Editing a minibinder against a bacterial RES domain-containing protein

The target, a RES domain-containing protein: MFAWRLASGRYPPLTGEGARLVGGRWNSPGRPLVYASESLALCLAECLVHVTGSLPKDYAAFKIEIRDDDIEELRLKKLKAEWEHDLVRTRTIGDEWLIKERSLALIVPSAVLPDSRNILINPQHPGAARLRVVSQQPFTFDSRLRPVR

The starting binder, 73 residues long: MLKNLTPEQAQILYHGAKQLMKMGLPEFYKVIKKLLAILIKENEGPDPKLSPEQVEEVKRLYKEVEDILEASQ

Modelled complex:
């Protein structure tokens, strides 16, 4: 299966350092975690919810190949209603999966686009050497975007 | 959820969706359709965030993606 990551092209895409430093929906700070999506269009949506007024620069689209046998899935029906607002619970789930090294990758539901899925990758999992970045393309938000003031 | 977009967010989404369309990768089309639908909805009210020309282009692209997805089913 392929996962997509939209991130700075200046750094390796599979370190999980940002999530290690500040945490994310599925991890507490302290352990690296790579956040990817099932499509680059979902990556854009995930990025957009955190935009604070300036366009990202130097971003690249990374296509990551993950073996199907390396993937576990957390299905939406296993989550309580309003799970997208319960960061304590989603972080507990992700932290446990990371600590136990249950799989190289975990498919999780997207809180941003219903019925779409994100893919979590544990860069410290023993299987991390099997990951492949199969393409990297510059992704530029259009610089002709005029400030609306 | 992508709701109540600022004008800046609407412009970023509009230009980003167009770039995704130019990449021409079939695996993107279901989510591109959702993003274009959000832009259409966010511009149906009395306070549009896109120009009329941009809205017409979004509607055209939405139809194009819809036709592609239906032909592949």
């Amino acid at each position: 299966m392929f996962a997509w990551r939209l991130a700075s092209g200046r750094y390796p895409p599979l370190t999980g350092e940002g999530a290690r430093l500040v945490g994310g929906r599925w991890n507490s700070p302290g352990r690296p975690l790579v956040y990817a999506s099932e499509s680059l269009a979902l990556c854009l949506a995930e990025c957009l919810v955190h935009v604070t007024g300036s366009l990202p620069k130097d971003y690249a689209a990374f296509k990551i190949e993950i073996r199907d046998d390396d993937i576990e899935e957390l299905r939406l029906k296993k989550l309580k209603a309003e799970w997208e607002h319960d960061l304590v619970r989603t972080r507990t789930i992700g932290d446990e999966w990371l600590i136990k090294e249950r799989s190289l990758a975990l498919i999780v539901p997207s809180a941003v686009l219903p019925d779409s899925r994100n893919i979590l990758i544990n860069p410290q999992h023993p299987g991390a050497a099997r990951l492949r970045v199969v393409s990297q393309q510059p992704f530029t938000f259009d610089s002709r975007l005029r400030p609306v003031r | 959820m992508l709701k109540n977009l600022t004008p800046e967010q609407a412009q970023i989404l509009y230009h980003g969706a167009k770039q995704l369309m130019k990449m021409g990768l079939p695996e993107f089309y279901k989510v591109i359709k959702k993003l274009l639908a959000i832009l259409i909805k966010e511009n149906e009210g009395p306070d549009p965030k896109l120009s009329p020309e941009q809205v017409e282009e979004v509607k055209r692209l939405y139809k194009e993606v819809e036709d592609i997805l239906e032909a592949s089913q």

The site centred on a largely nonpolar target helix, running from Leu40 to Val49, with Trp4 and the stretches 111–116 and 137–148 nearby. All structures and changes in binding described here came from computation, not from observation.

1. The first mutant, with alanine in place of Gly16 and tyrosine in place of Gln19, was predicted to bind less avidly than the starting design. Both edits added bulk to the binder's first helix. Neither design could be placed reliably on the target, so no contacts explained the loss, and the starting design was kept.

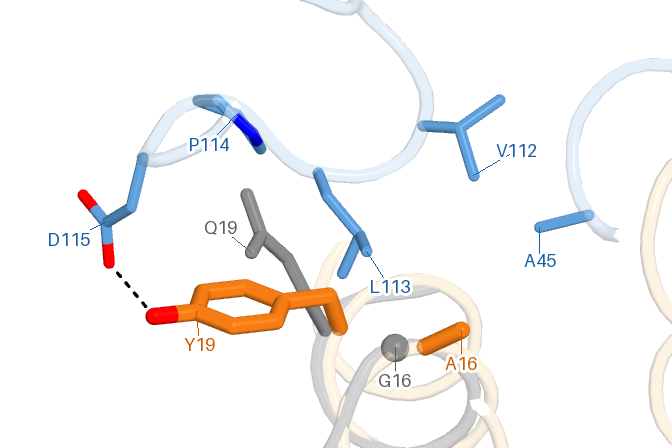
Alanine in place of Gly16 and tyrosine in place of Gln19 near target Ala45 and Val112–Asp115, with the old binder laid onto the new pose (old side chains gray, new ones orange, target residues blue). Dashes in these pictures mark polar contacts in a single prediction; only those that persist from model to model count as bonds in the text.

2. For tyrosine in place of Ser51 with methionine in place of Leu61, the computed result was a large gain in binding. The binder now took up a definite position, with Tyr51, in a loop, resting against target Arg149, while Met61 in the third helix made no lasting contact. An aromatic ring suits arginine's flat charged group, but neither edit was tested alone. Both were carried forward.

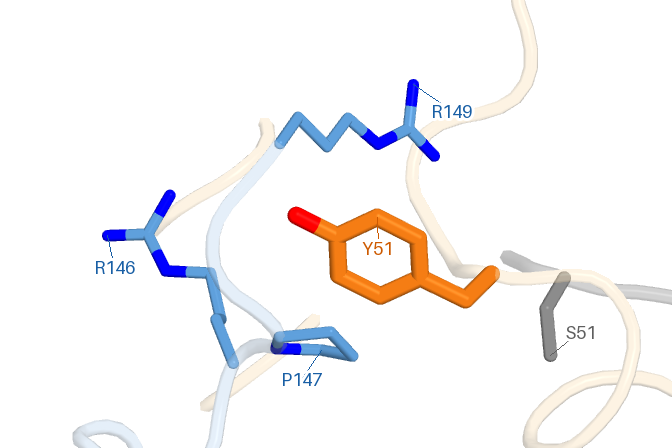
Tyrosine in place of Ser51, with target Arg146, Pro147 and Arg149.

3. Against the best design so far, tyrosine in place of Phe28 sharply lowered predicted affinity and was dropped. In the binder's second helix, Phe28 had lain against target Trp4, Ser39 and Leu40, and tyrosine lost Ser39. Perhaps the added hydroxyl did not fit there.

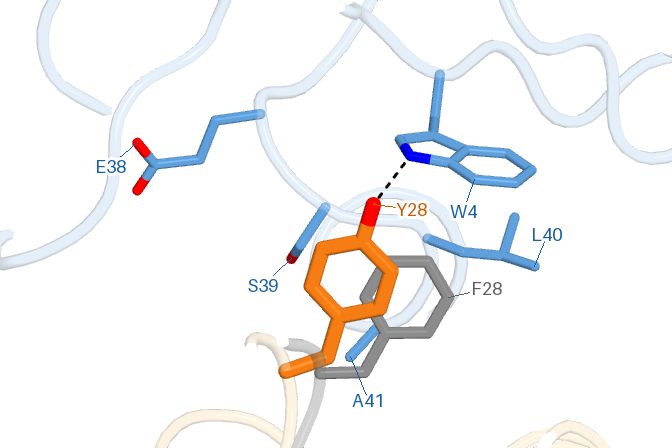
Tyrosine in place of Phe28, with target Trp4, Ser39 and Leu40.

4. With isoleucine in place of Met23, the binder was expected to bind far worse, and the edit was discarded. Met23, in the first helix, had nestled against target Leu40 and Phe139, whereas the mutant could not be docked with any certainty. A shorter, branched side chain may have been unable to reach as flexible methionine did.

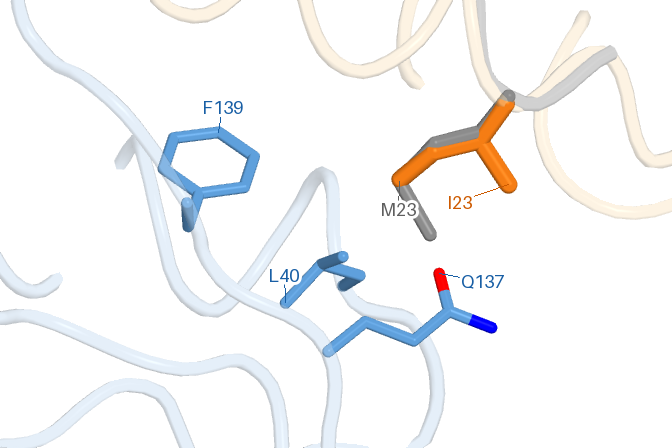
Isoleucine in place of Met23, laid onto the earlier design's pose, with target Leu40 and Phe139.

5. The mutant with valine in place of Ala17 and glutamate in place of Asp67 was predicted to bind more avidly, and became the best design so far. Position 17, in the first helix, only grazed target Leu44 before and after, and position 67 stayed clear of the target. Elsewhere, binder Met1 gained a backbone hydrogen bond with target Ala111, and binder His15 met Leu145. The benefit may have been indirect and could not be assigned to either edit.

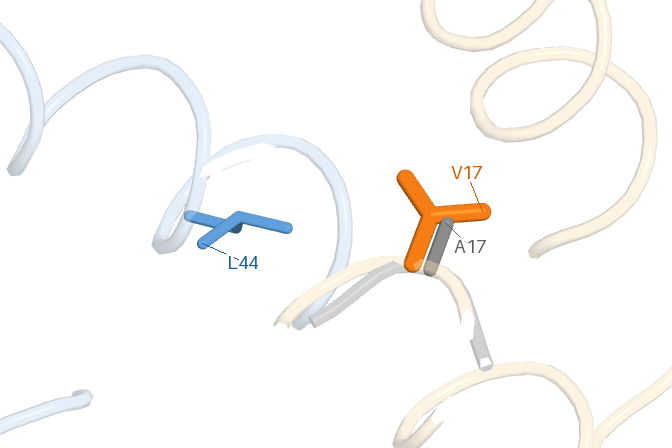
Valine in place of Ala17, with target Leu44.

6. For lysine in place of Glu8, modelled binding came out level with the best design so far. In the first helix, glutamate had just brushed target Gly53, and lysine hydrogen-bonded to its backbone. A bond from so flexible a side chain may do little more than replace one to water. Glu8 stayed.

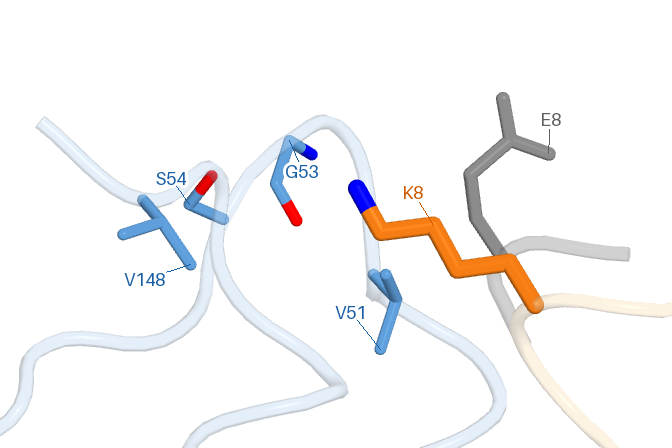
Lysine in place of Glu8, with target Gly53 and Ser54.

7. Aspartate in place of Val31 raised predicted affinity and was carried forward. Valine, in the second helix, had touched target Ala41, while aspartate hydrogen-bonded to Ser39 and Ser116 and leaned on Leu113. Binder Lys34 traded its salt bridge with target Asp115 for hydrogen bonds to Ser116 and the Pro114 backbone. Serine hydroxyls are good partners for a carboxylate, which probably outweighed the like charge of nearby target Glu38.

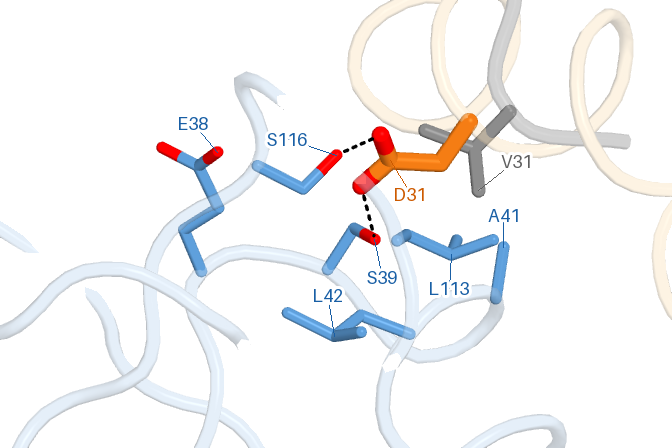
Aspartate in place of Val31, with target Glu38, Ser39, Leu113 and Ser116.

8. With aspartate in place of Leu2 and histidine in place of Leu20, the binder was expected to bind about as well as before, and both leucines were kept. Position 2, in the opening loop, lost its hold on target Ala45 and Leu48. Histidine, in the first helix, retained Leu40 and Ala41, added Phe139 and hydrogen-bonded to the Ala41 backbone. A loss and a gain may have cancelled.

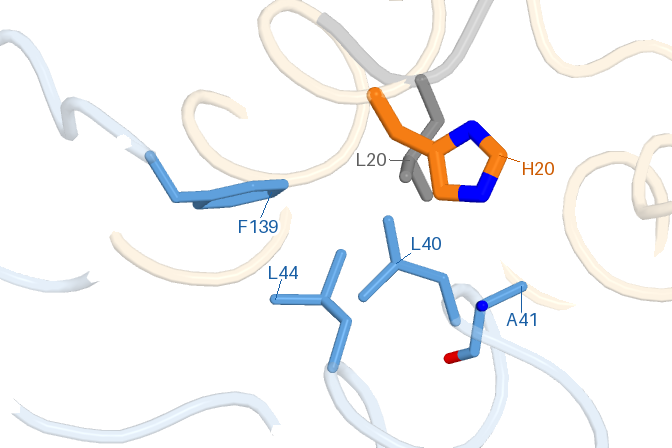
Histidine in place of Leu20, with target Leu40, Ala41 and Phe139.

9. The mutant with methionine in place of Ile12 was predicted to match the best design so far, and was not adopted. From the first helix, isoleucine had touched target Leu48, Leu55 and Phe141, and the longer methionine also reached Cys47, Val51 and Pro56. Meanwhile, binder Lys34 swapped its hydrogen bonds back for the Asp115 salt bridge. This greasy patch seemed to accept either side chain without rewarding extra reach.

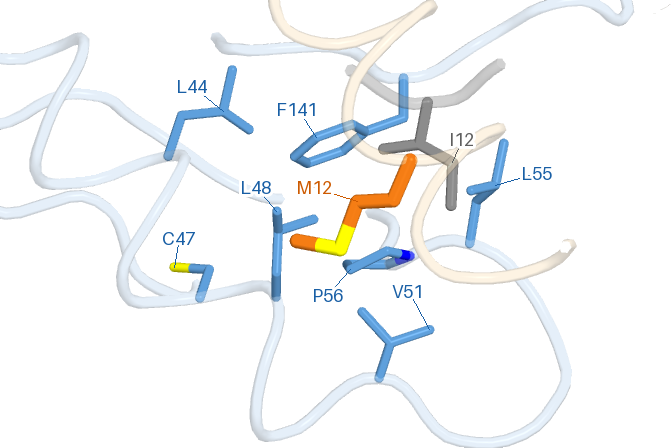
Methionine in place of Ile12, with target Cys47, Leu48, Val51, Leu55, Pro56 and Phe141.

10. For lysine in place of Glu70, the computed result was essentially unchanged binding. Neither side chain engaged the target from this spot in the third helix, which probably explained why reversing the charge mattered so little. Glu70 stayed.

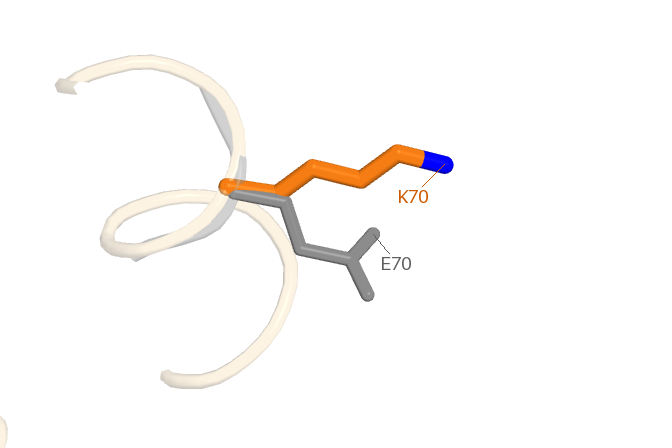
Lysine in place of Glu70, with no target residue close enough to be drawn.

11. Phenylalanine in place of Leu35 greatly lowered predicted affinity and was rejected. Leucine, in the second helix, had sat between target Ala41 and Leu113. The ring kept Ala41 but left Leu113 for Leu44 and Ala45, while binder Asp31 also lost Leu113 and binder Leu2 lost Ala45. The larger side chain apparently disturbed its neighbours' fit.

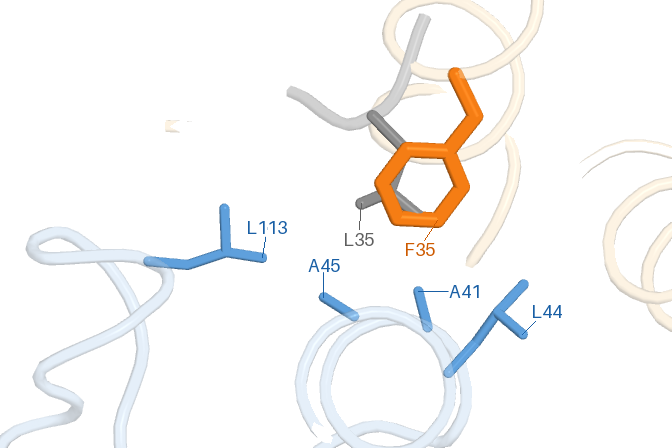
Phenylalanine in place of Leu35, with target Ala41, Leu44, Ala45 and Leu113.

12. With glycine in place of Asp31, the binder was expected to bind worse, so aspartate remained. Glycine merely skimmed target Ala41, giving up Leu113 and the hydrogen bonds to Ser39 and Ser116. Relieving the repulsion from Glu38 seemingly did not repay that loss, and glycine may also have loosened the helix.

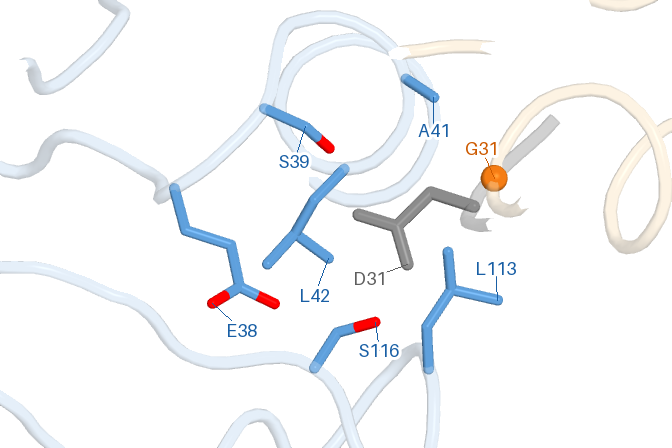
Glycine in place of Asp31, with target Glu38, Ser39, Ala41 and Ser116.

13. The mutant with aspartate in place of Phe28 was predicted to bind more avidly, and became the best design so far. The ring's contacts with target Trp4 and Ser39 gave way to a close fit against Leu40 and Ala41, with hydrogen bonds to their backbone. These residues begin a helix, where free amide groups typically welcome a carboxylate. Binder Glu27 also gained a hydrogen bond to target Trp4, and binder Leu25 reached Leu40.

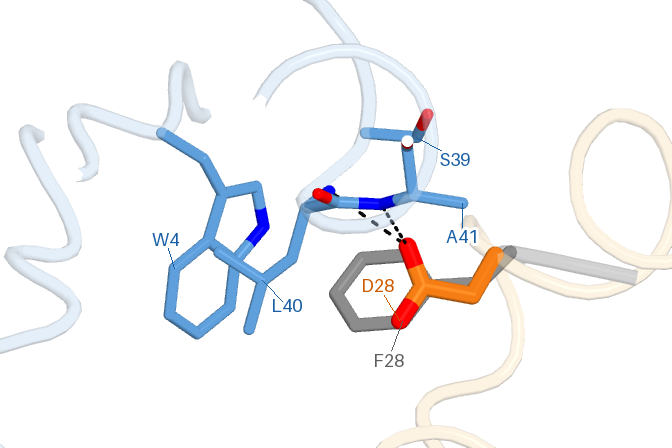
Aspartate in place of Phe28, with target Trp4, Ser39, Leu40 and Ala41.

14. For leucine in place of Glu8 with valine in place of Ile12, modelled binding stayed about the same, and neither edit was kept. Leucine settled against target Val51 and Gly53, where glutamate now had no lasting contact, and valine preserved isoleucine's contacts with Leu48, Leu55 and Ser143. Again, this end of the first helix appeared tolerant.

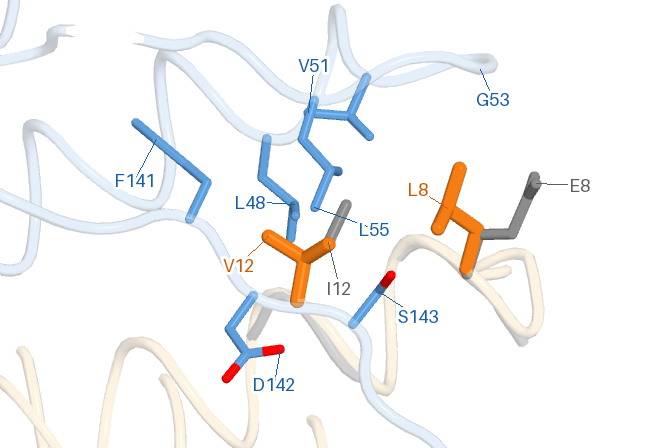
Leucine in place of Glu8 and valine in place of Ile12, with target Leu48, Val51, Gly53, Leu55 and Ser143.

15. Valine in place of Asp28 cut predicted affinity steeply and was dropped. Valine still touched target Leu40 but could not hydrogen-bond to the backbone there, and binder Gln19 lost its bond to target Thr140. Since valine is close to aspartate in size, the carboxylate, more than smallness, probably explained the earlier gain.

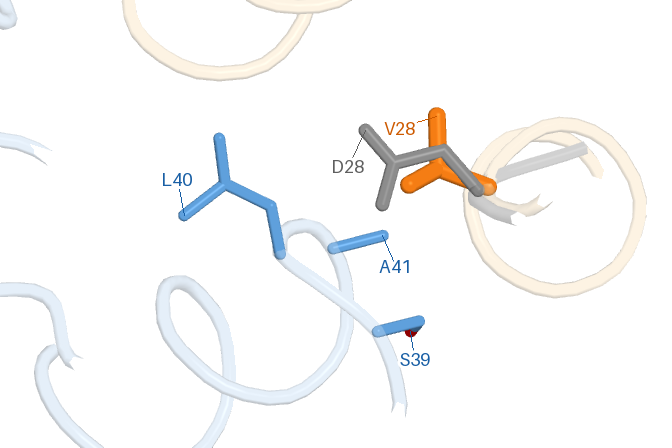
Valine in place of Asp28, with target Ser39, Leu40 and Ala41.

16. With methionine in place of Gln19 and aspartate in place of Leu35, the binder was expected to bind far worse, and no dependable pose emerged. Gln19 had lain against target Phe139 and hydrogen-bonded to the Thr140 backbone, which methionine's side chain could not replicate. Aspartate put a charge where leucine had met nonpolar Ala41 and Leu113. Either edit could have been responsible, and both were discarded.

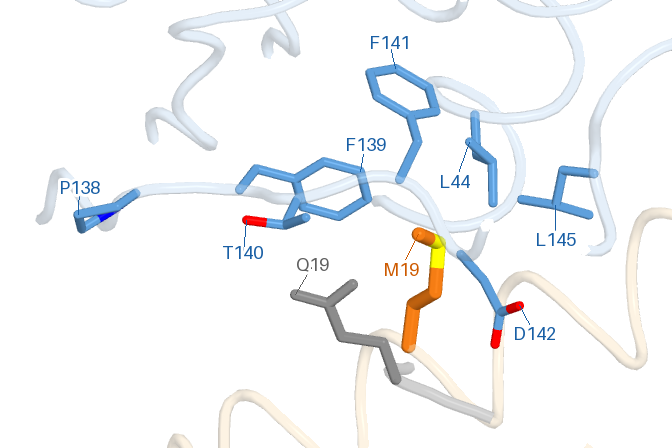
Methionine in place of Gln19, with target Phe139, Thr140 and Asp142.

The best design overall was the mutant from trial 13, with Val17, Asp28, Asp31, Tyr51, Met61 and Glu67. It had a confidently modelled interface and was predicted to bind far better than the start.

Its sequence: MLKNLTPEQAQILYHGVKQLMKMGLPEDYKDIKKLLAILIKENEGPDPKLYPEQVEEVKRMYKEVEEILEASQ

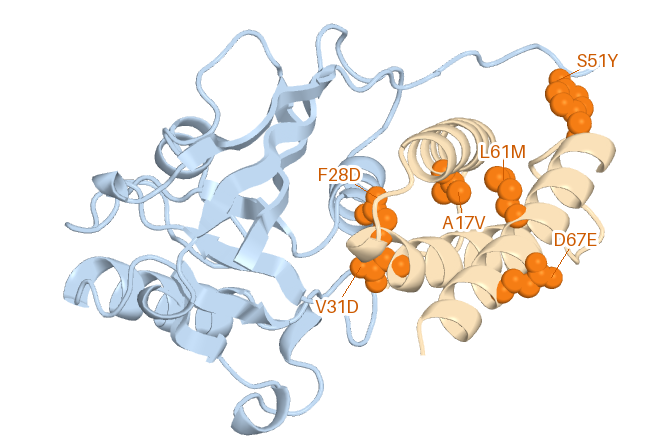
The whole final complex, with the target pale blue, the binder pale orange and the side chains that differ from the start as orange spheres.

Against this target, the predictions favored aspartate at binder position 28, bonding to the backbone of target Leu40 and Ala41, and at 31, bonding to Ser39 and Ser116. Around these they favored nonpolar contacts, with binder Met23 on target Leu40, Leu35 between Ala41 and Leu113, and an aliphatic residue at 12 against Leu48 and Leu55. Binder Leu2, Leu13 and Leu20 also covered the target helix, while Gln19 and Tyr51 bonded to the backbone of target Thr140 and Arg146, though none was tested alone. Positions 8 and 70 were tolerant. The changes to avoid, by these predictions, were tyrosine or valine at 28, glycine at 31, isoleucine at 23, phenylalanine at 35, and methionine at 19 combined with aspartate at 35.